Client: The target is a DUF1858 domain-containing protein from Rhodobacterales, possibly one domain of a longer chain. The binder is a minibinder of 86 residues.

Target sequence: MPQPDFDDPDLPLTELFMAWPDMAESFMQRRMLCPGCLIAPFHAITDACLEYDLDEGAFREELQARIKP

Starting binder sequence: MEEFSEDKKELIREWMLENIRLNEEVLKSEEIRELLKEASKSKSWEEAHEAAVPVISSNAEEIPDVTKLFENYEEIKRKVLDEVLQ

This is the structural model for those sequences.
Amino acid sequence: MPQPDFDDPDLPLTELFMAWPDMAESFMQRRMLCPGCLIAPFHAITDACLEYDLDEGAFREELQARIKP
Amino acid sequence: MEEFSEDKKELIREWMLENIRLNEEVLKSEEIRELLKEASKSKSWEEAHEAAVPVISSNAEEIPDVTKLFENYEEIKRKVLDEVLQ
Repeated sequence: MPQPDFDDPDLPLTELFMAWPDMAESFMQRRMLCPGCLIAPFHAITDACLEYDLDEGAFREELQARIKP
Repeated sequence: MEEFSEDKKELIREWMLENIRLNEEVLKSEEIRELLKEASKSKSWEEAHEAAVPVISSNAEEIPDVTKLFENYEEIKRKVLDEVLQ
């Protein structure tokens, strides 16, 4: 069962959520409705961080912590 | 912050899964894919999402299962907005 590359800066959010569903919680806690957004297939983590004024590095660290070895 | 309760986590997962299922069906059409891609370029994600609604709803009748998927998506979205984000 292949997983996408989390470190790919262009990874679409829909693929992110398919591979790591628990990451949706980090978005929803901030009221970032990306997990249910109809245009999520066309945006990446960077786009979400720009839209919501987040520090991308810090947010990626939080998301990566939800990846289980 | 605090993690969501298990019931709220389940609603979030259901909304996310319905969104994925809907996207998988609508993106099979290259025409719809291009229309949604254009909608995604709006000034904000809220505007982009609102622009995507008529693209999907106006074309749903041409793809039999998409009407049902969109209705399911909208129902779970309402529950999430009412129960998780209130």

What does the site look like?

Consultant: It is mostly greasy, with acidic patches around it. On the target's helices sit Phe17, Met18, Met28, Pro41 and Phe42, along with the acids Asp22, Glu25, Asp47 and Glu51. A loop between helices adds Leu33, Cys34, Pro35, Gly36, Cys37, Leu38 and Ile39, and parts of its backbone are open to hydrogen bonds. The binder's helix 1 covers much of this, helped by helix 3, the end of helix 4 and the N-terminal loop. Everything here, structures and outcomes alike, is a structural model's computed estimate: plausible, but not tested by experiment.

Client: First mutant: Phe4 to Met, Val53 to Thr and Ile56 to Leu. In the binder's N-terminal loop, Phe4 packs against target Glu25, Met28 and Gln29, and its backbone hydrogen-bonds to Glu25. On helix 3, Val53 just reaches target Leu38, while Ile56 packs on it. Would you expect these edits to help the binder engage the target?

Consultant: No, the prediction is that they hinder engagement, so the starting design remains the current lead. Met4 keeps Met28 and Gln29 but loses Glu25, including the backbone hydrogen bond. Thr53 has no lasting contact, and Leu56 still packs on Leu38. A likely reason is the thinner contact at positions 4 and 53, though the three edits can't be separated.

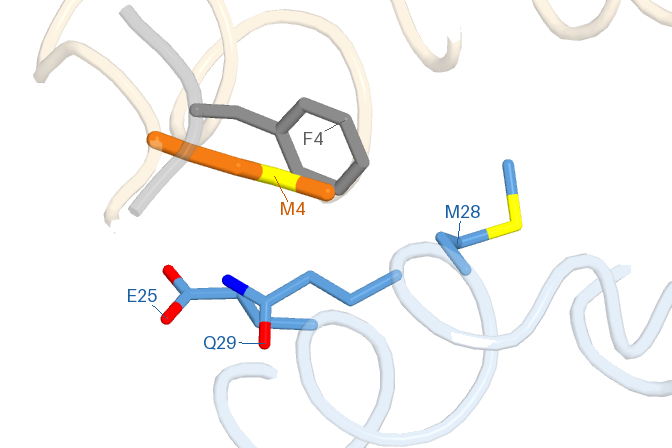
Close-up of Phe4 to Met, with the old side chain gray, the new one orange and target residues Glu25, Met28 and Gln29 blue. Only one of the repeated predictions is pictured each time, with dashes for its possible hydrogen bonds; the text goes by what most predictions agree on, which may be fewer bonds.

Client: Next, Glu3 to Lys, Met16 to Phe and Asn19 to His. Glu3, in the loop, sits near target Glu25, a like charge. Met16, on helix 1, packs on target Phe17, Pro21 and Pro35. Asn19, a turn further along, uses its side chain to hydrogen-bond the backbone of Pro35 and Cys37, and rests on Gly36. Tag this mutant: better, worse or tie?

Consultant: Worse, and by a large predicted margin; the current lead stands. The model can't place this binder on the target with confidence, so there are no new contacts to read. Perhaps the larger Phe16 and His19 don't fit where Met and Asn did, but no single edit can be blamed.

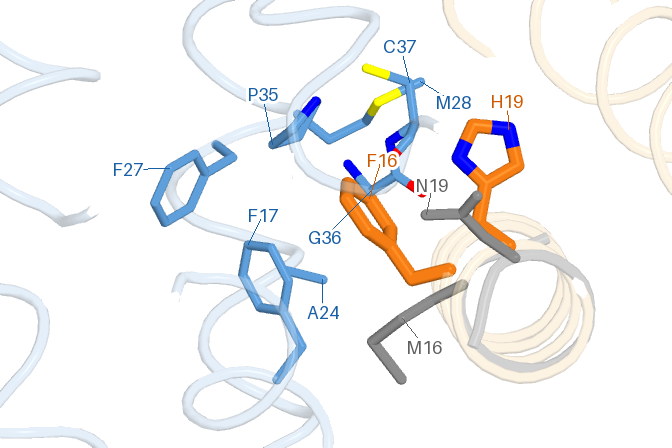
Close-up of Asn19 to His and Met16 to Phe, with target residues Phe17, Ala24, Phe27, Met28, Pro35, Gly36 and Cys37.

Client: Now Phe4 to Tyr with Tyr73 to Trp. Phe4 has the contacts we covered. Tyr73, on helix 4, hydrogen-bonds the backbone of target Gly36 through its side chain and packs on Gly36 and Leu38. In which direction does affinity shift?

Consultant: Neither; predicted affinity is about unchanged, and the current lead stays. Tyr4 keeps the packing, and its side chain adds hydrogen bonds to the backbone of Met28 and Gln29. Trp73 keeps the Gly36 hydrogen bond and the Leu38 packing. Elsewhere, binder Lys9 loses its salt bridge with Glu25. Gains and losses may simply cancel, as both swaps keep an aromatic ring.

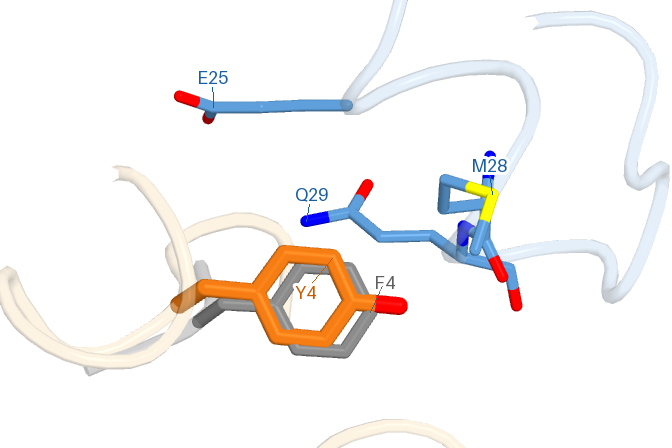
Close-up of Phe4 to Tyr, with target residues Glu25, Met28 and Gln29.

Client: Glu2 to Leu and Trp45 to Met. Glu2, near the N-terminus, contributes a backbone hydrogen bond to target Gln29. Trp45, on helix 3, packs on Leu13, Cys34, Ile39, His43, Asp47, Ala48 and Glu51 of the target, with hydrogen bonds to His43 and, from its backbone, to Glu51. Will these edits let the binder engage the target more strongly?

Consultant: Yes, more strongly, by prediction. Both edits carry forward into a new current lead. Met45 touches less, packing on His43, Ala48 and Glu51 and keeping the backbone bond to Glu51. Leu2 only grazes Gln29, and the Lys9 salt bridge is lost. The contacts don't explain the gain, and the two edits can't be told apart.

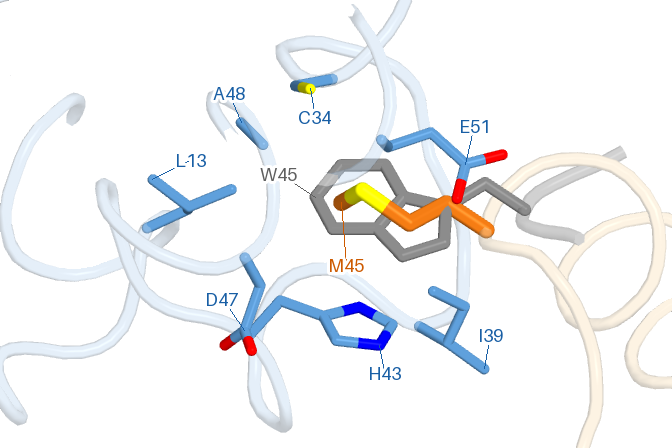
Close-up of Trp45 to Met, with target residues Leu13, Cys34, Ile39, His43, Asp47, Ala48 and Glu51.

Client: From that lead, Asn19 to Asp and Met45 to Gly. Asn19 still bonds the loop backbone at Pro35 and Cys37, and Met45 has the contacts you just gave. Would you expect this to help engagement?

Consultant: No, it should hinder engagement badly, according to the model, and the current lead is kept. Asp19 holds on to Cys37's backbone and Gly36 but drops the bond to Pro35. Gly45 is left with slight touches on Cys37 and Ile39. Binder His49 and Ala52 also let go of Leu38. Glycine has no side chain to pack, which probably matters, but the share due to Asp19 is unknown.

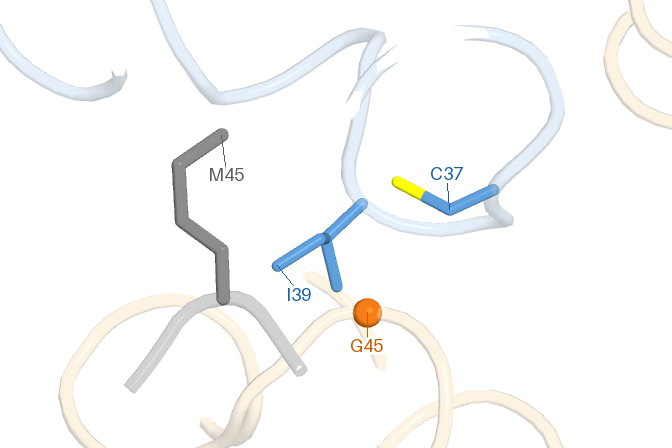
Close-up of Met45 to Gly, the old binder laid onto the new pose, with target residues Cys37 and Ile39.

Client: Met16 to Ala and Met45 to Arg. Met16 packs on target Phe17, Pro21 and Pro35; Met45 packs on His43, Ala48 and Glu51. Better, worse or tie?

Consultant: Better, on the predictions, and both edits are kept in a new current lead. Ala16 retains only Pro35. Arg45 packs on Cys37, keeps the backbone bond to Glu51 and adds a hydrogen bond to Tyr52. At the N-terminus, Met1 and Leu2 gain contacts with Arg30 and Gln29. A positive side chain near acidic Asp47 and Glu51 is a plausible help, but the pair can't be split.

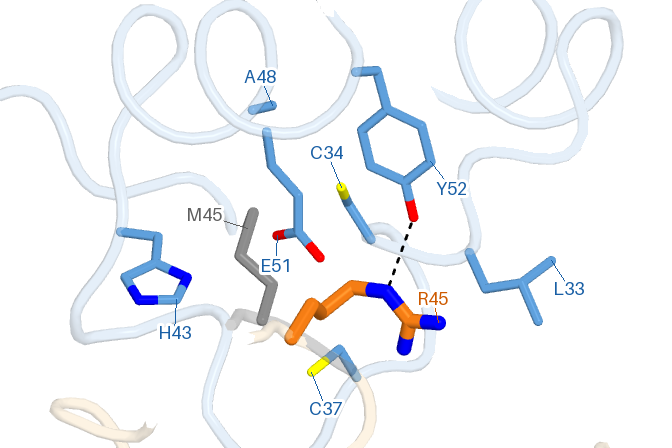
Close-up of Met45 to Arg, with target residues Leu33, Cys34, Cys37, His43, Ala48, Glu51 and Tyr52.

Client: A single edit: Ala48 to Val. This small helix 3 residue packs on target Ile39. Which way does affinity move?

Consultant: Downward; the model expects affinity to drop, and the current lead stays. Val48 still packs on Ile39, and Arg45 picks up a salt bridge with Glu51. But binder His49 loses its packing on Cys37 and its side chain's hydrogen bond to the Leu38 backbone. The extra bulk probably disturbs that neighbor.

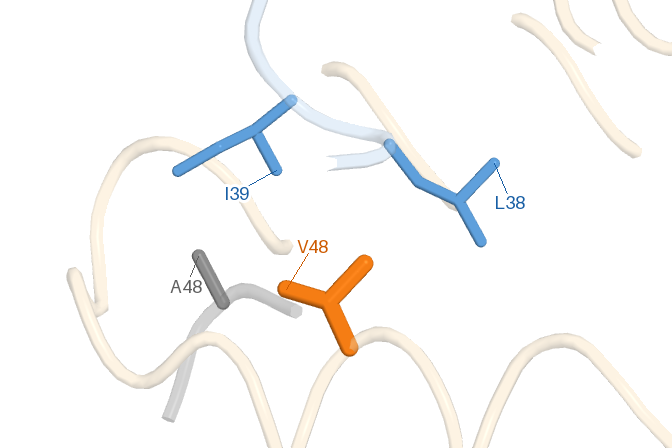
Close-up of Ala48 to Val, with target residues Leu38 and Ile39.

Client: Leu81 to Tyr, on helix 4. Leu81 makes only marginal contact with target Leu33. Will Tyr let the binder engage more strongly?

Consultant: No, about as strongly, by prediction, so the current lead is unchanged. Tyr81 is just as marginal against Leu33, and Arg45 gains some packing on Cys34. A position this far out on the edge likely has little to win or lose.

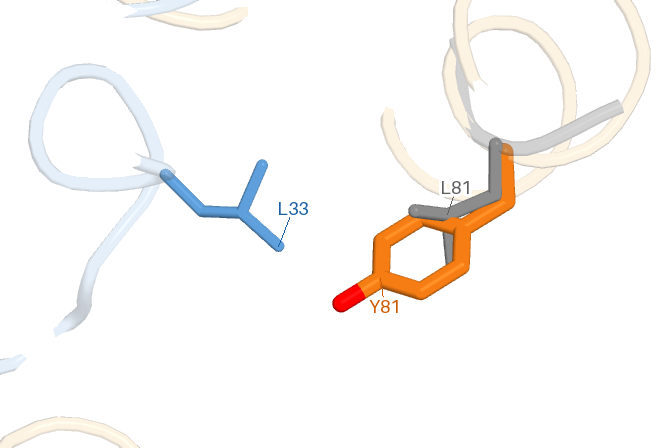
Close-up of Leu81 to Tyr, with target residue Leu33.

Client: Glu3 to Arg and Ala48 to Pro. In this lead Glu3 lightly touches target Gln29, and Ala48 packs on Ile39. Would you expect the pair to help?

Consultant: No, the prediction is a large loss, and the current lead holds. The model finds no binding arrangement it trusts, so contacts can't be compared. Proline tends to disrupt a helix, which makes Pro48 a natural suspect, but Arg3 came with it and isn't cleared.

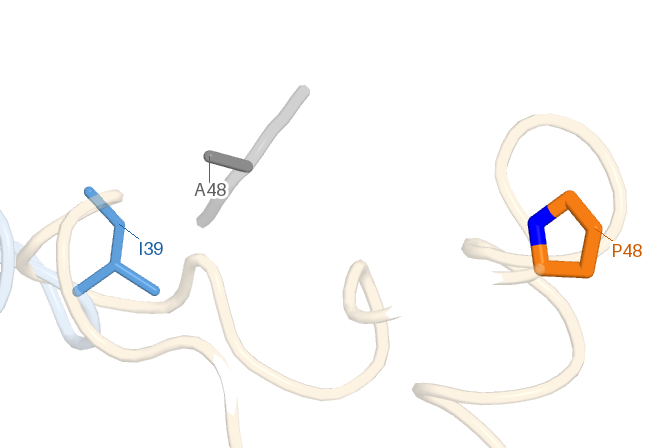
Close-up of Ala48 to Pro, the variant laid onto the earlier design's pose, with target residue Ile39.

Client: Ile20 to Leu, on helix 1. Ile20 packs on target Thr14, Phe17 and Met18. Better, worse or tie?

Consultant: Worse, the model predicts, and the current lead stays. Leu20 packs only on Met18, despite new contacts elsewhere from Trp15 and Arg45. The two side chains are equally greasy and differ in where they branch, so shape is the likely issue.

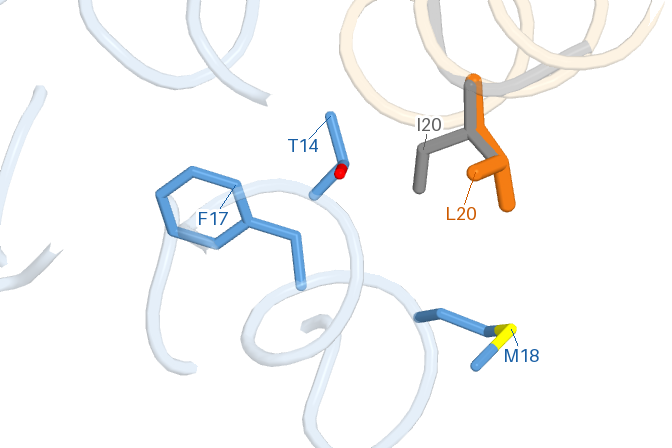
Close-up of Ile20 to Leu, with target residues Thr14, Phe17 and Met18.

Client: Ala39 to Gln, on helix 2. Ala39 has no steady contact with the target. Which way does affinity shift?

Consultant: In neither direction; affinity is predicted to stay about the same, and so does the current lead. Gln39 makes no steady contact either. Arg45 gains packing on His43 and a salt bridge with Glu51, with no visible benefit overall. Position 39 is probably just a bystander.

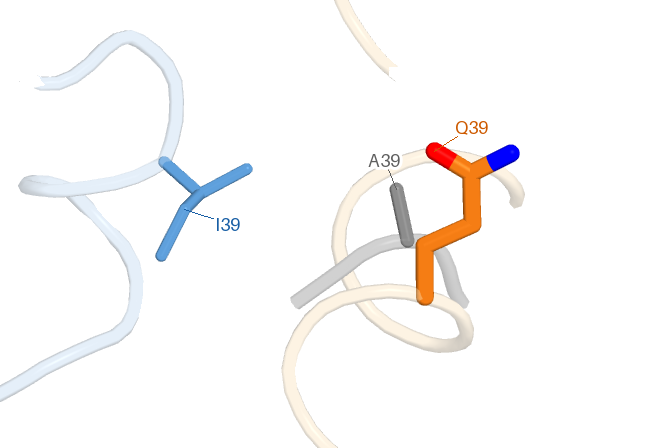
Close-up of Ala39 to Gln, with target residue Ile39.

Client: Glu18 to Ala, on helix 1. Glu18 has no steady target contact either. Does the binder engage more strongly?

Consultant: Yes, more strongly, in the model's estimate, and Ala18 becomes part of a new current lead. Ala18 touches nothing on the target. Arg45 now packs on Leu33 and Cys34, but nothing links that clearly to position 18. This edit was made alone, so the gain belongs to it, even though the contacts don't say why.

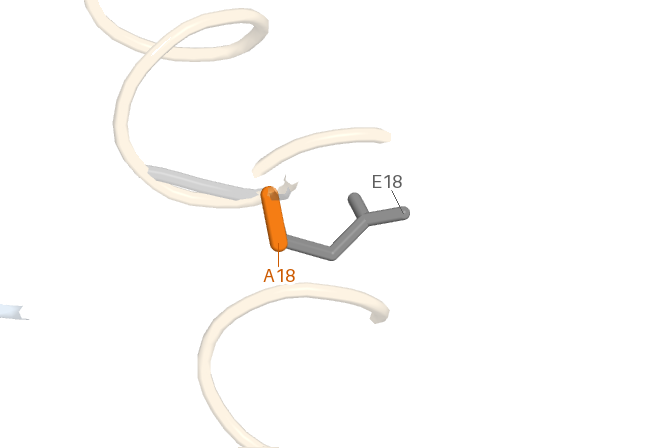
Close-up of Glu18 to Ala, where no target residue lies close enough to be drawn.

Client: Leu22 to Phe, also on helix 1. Leu22 only brushes target Leu38. Would you expect the larger ring to help?

Consultant: No, it should hinder engagement severely, by prediction; the current lead remains. Phe22 does pack on Leu38. In exchange, His49 loses its hydrogen bond to Leu38's backbone, Ala52 loses its packing there, and Arg45 comes away from Cys34. The ring probably crowds out neighbors that share Leu38.

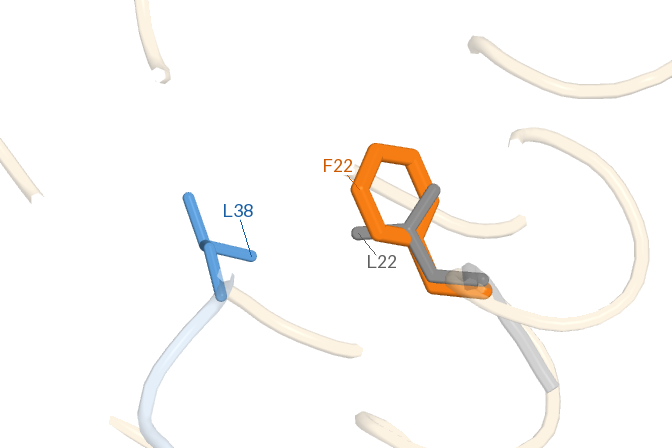
Close-up of Leu22 to Phe, with target residue Leu38.

Client: Three edits: Asn23 to Thr, Leu27 to Met and Arg45 to Met. On helix 1, Asn23 packs on target Pro41, and Leu27 on Pro41 and Phe42. Arg45 packs on Leu33, Cys34 and Cys37, with hydrogen bonds to Tyr52 and, from its backbone, to Glu51. Better, worse or tie?

Consultant: Better, as predicted, and all three edits enter a new current lead. Thr23 reaches Leu38 as well as Pro41, and Met27 keeps both of its partners. Met45 returns to His43, Asp47, Ala48 and Glu51, keeping the backbone bond. Thr23's added contact with a greasy residue may contribute, but the three can't be ranked.

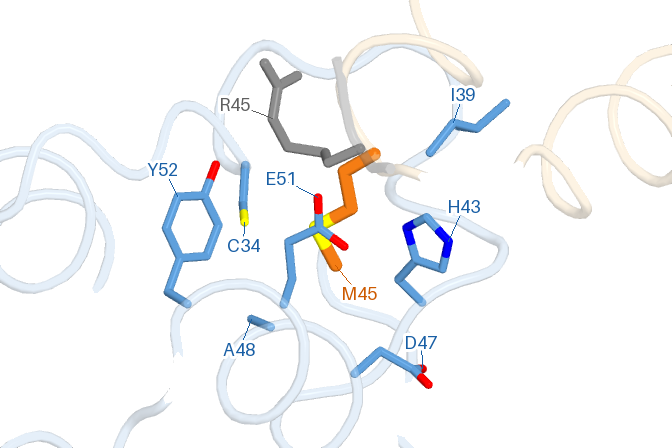
Close-up of Arg45 to Met, with target residues Cys34, Ile39, His43, Asp47, Ala48, Glu51 and Tyr52.

Client: Met1 to Leu and Ile12 to Val. Met1 packs on target Gln29 and Arg30; Ile12, on helix 1, packs on Ala24 and Met28. Which direction?

Consultant: Neither; the model sees affinity as likely unchanged, and the current lead stays. Leu1 keeps both contacts, and Val12 keeps its own while adding Glu25. These are swaps between similar greasy side chains, which fits a tie.

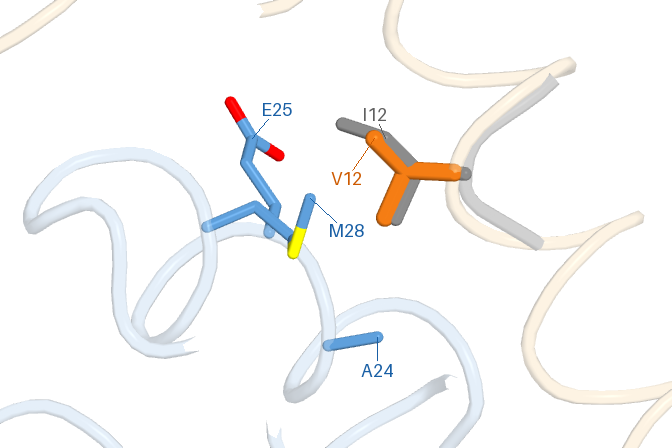
Close-up of Ile12 to Val, with target residues Ala24, Glu25 and Met28.

Client: Ala16 to Pro, within helix 1. Ala16 packs on target Pro35. Does this strengthen engagement?

Consultant: No, less strongly, by prediction, and the current lead is kept. Pro16 packs on Phe17 as well as Pro35, but Ile20 loses Phe17 and Leu85 loses Leu33. Proline fits poorly inside a helix, so a strained helix 1 is the likely cost.

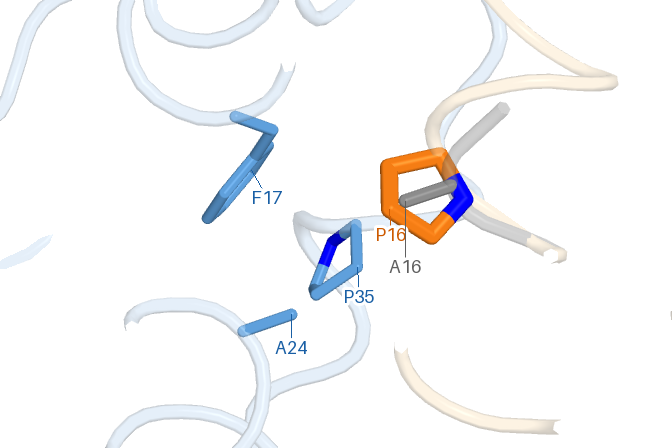
Close-up of Ala16 to Pro, with target residues Phe17, Ala24 and Pro35.

Client: Val53 to Ile and Leu85 to Gly. Val53 lightly touches target Leu38. Leu85, near the binder's C-terminus, packs on Met28 and Leu33, and its backbone hydrogen-bonds to Arg31. Would you expect this to help?

Consultant: No, it is predicted to hinder engagement, and the current lead stays. Ile53 touches Leu38 as lightly as before. Gly85 barely reaches Arg31 and loses the rest, including the backbone bond. Losing a greasy side chain over Met28 and Leu33 is the likelier cause, though the edits came together.

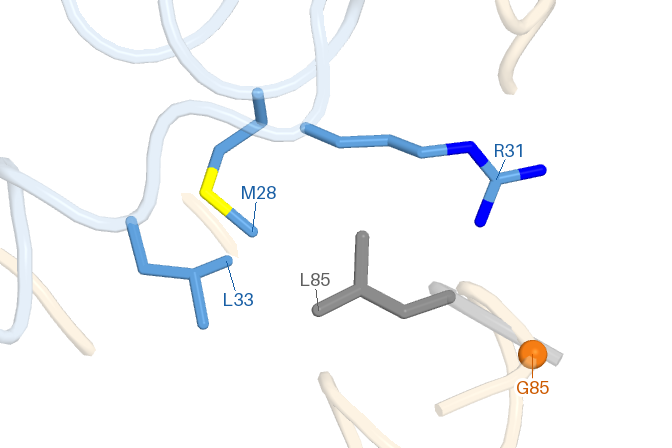
Close-up of Leu85 to Gly, with target residues Met28, Arg31 and Leu33.

Client: Met1 to Leu and Ile12 to Val again, now with Ser58 to Glu. Ser58, on helix 3, has no steady target contact; the other two are as before. Better, worse or tie?

Consultant: Tie, on the predictions, and the current lead is unchanged. Leu1 and Val12 make the same contacts as in the earlier pair, and Glu58 makes none. A charge away from the interface seems to matter little here.

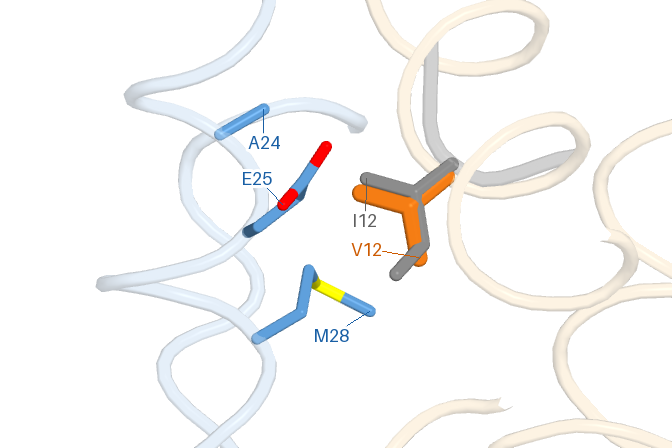
Close-up of Ile12 to Val in the mutant that also carries Ser58 to Glu, with target residues Ala24, Glu25 and Met28.

Client: So which design finishes ahead?

Consultant: The mutant that brought in Thr23, Met27 and Met45, which also carries Leu2, Ala16 and Ala18. It is predicted to be far better than the start, with a confidently modelled interface.

Final binder sequence: MLEFSEDKKELIREWALANIRLTEEVMKSEEIRELLKEASKSKSMEEAHEAAVPVISSNAEEIPDVTKLFENYEEIKRKVLDEVLQ

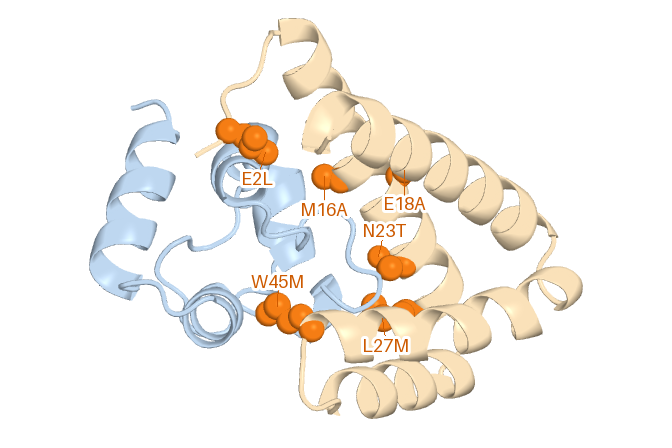
The whole final complex, target pale blue and binder pale orange, with the side chains that differ from the start shown as orange spheres.

Client: What does this target want from a binder?

Consultant: The predictions favor a greasy helix 1 with carefully sized side chains. Ile20 suits Thr14, Phe17 and Met18 better than Leu does. Position 12 accepts Ile or Val against Ala24 and Met28. Position 22 wants Leu, not Phe. Ala works at 16, while Pro costs affinity there.

For the loop backbone around Pro35 to Leu38, keep polar side chains that reach it: Asn19, His49 and Tyr73. Asp and His at 19 appeared only in mutants that fared far worse, always with other edits. Trp at 73 looks tolerable.

On helix 3, keep Ala48 small; Val there is predicted to hurt. Position 45 is less settled: Met and Arg both appear in improved mutants, and Gly in a much poorer one. At the edges, Leu85 seems worth keeping over Met28 and Leu33, and an aromatic at 4 is a sound choice.

Avoid bulk near Leu38 and proline within the helices. Be wary of Lys or Arg at 3, since both came with large losses, though never alone. And check residues that touch nothing: replacing Glu18 with Ala is predicted to help, while changes at 39 and 58 appear neutral.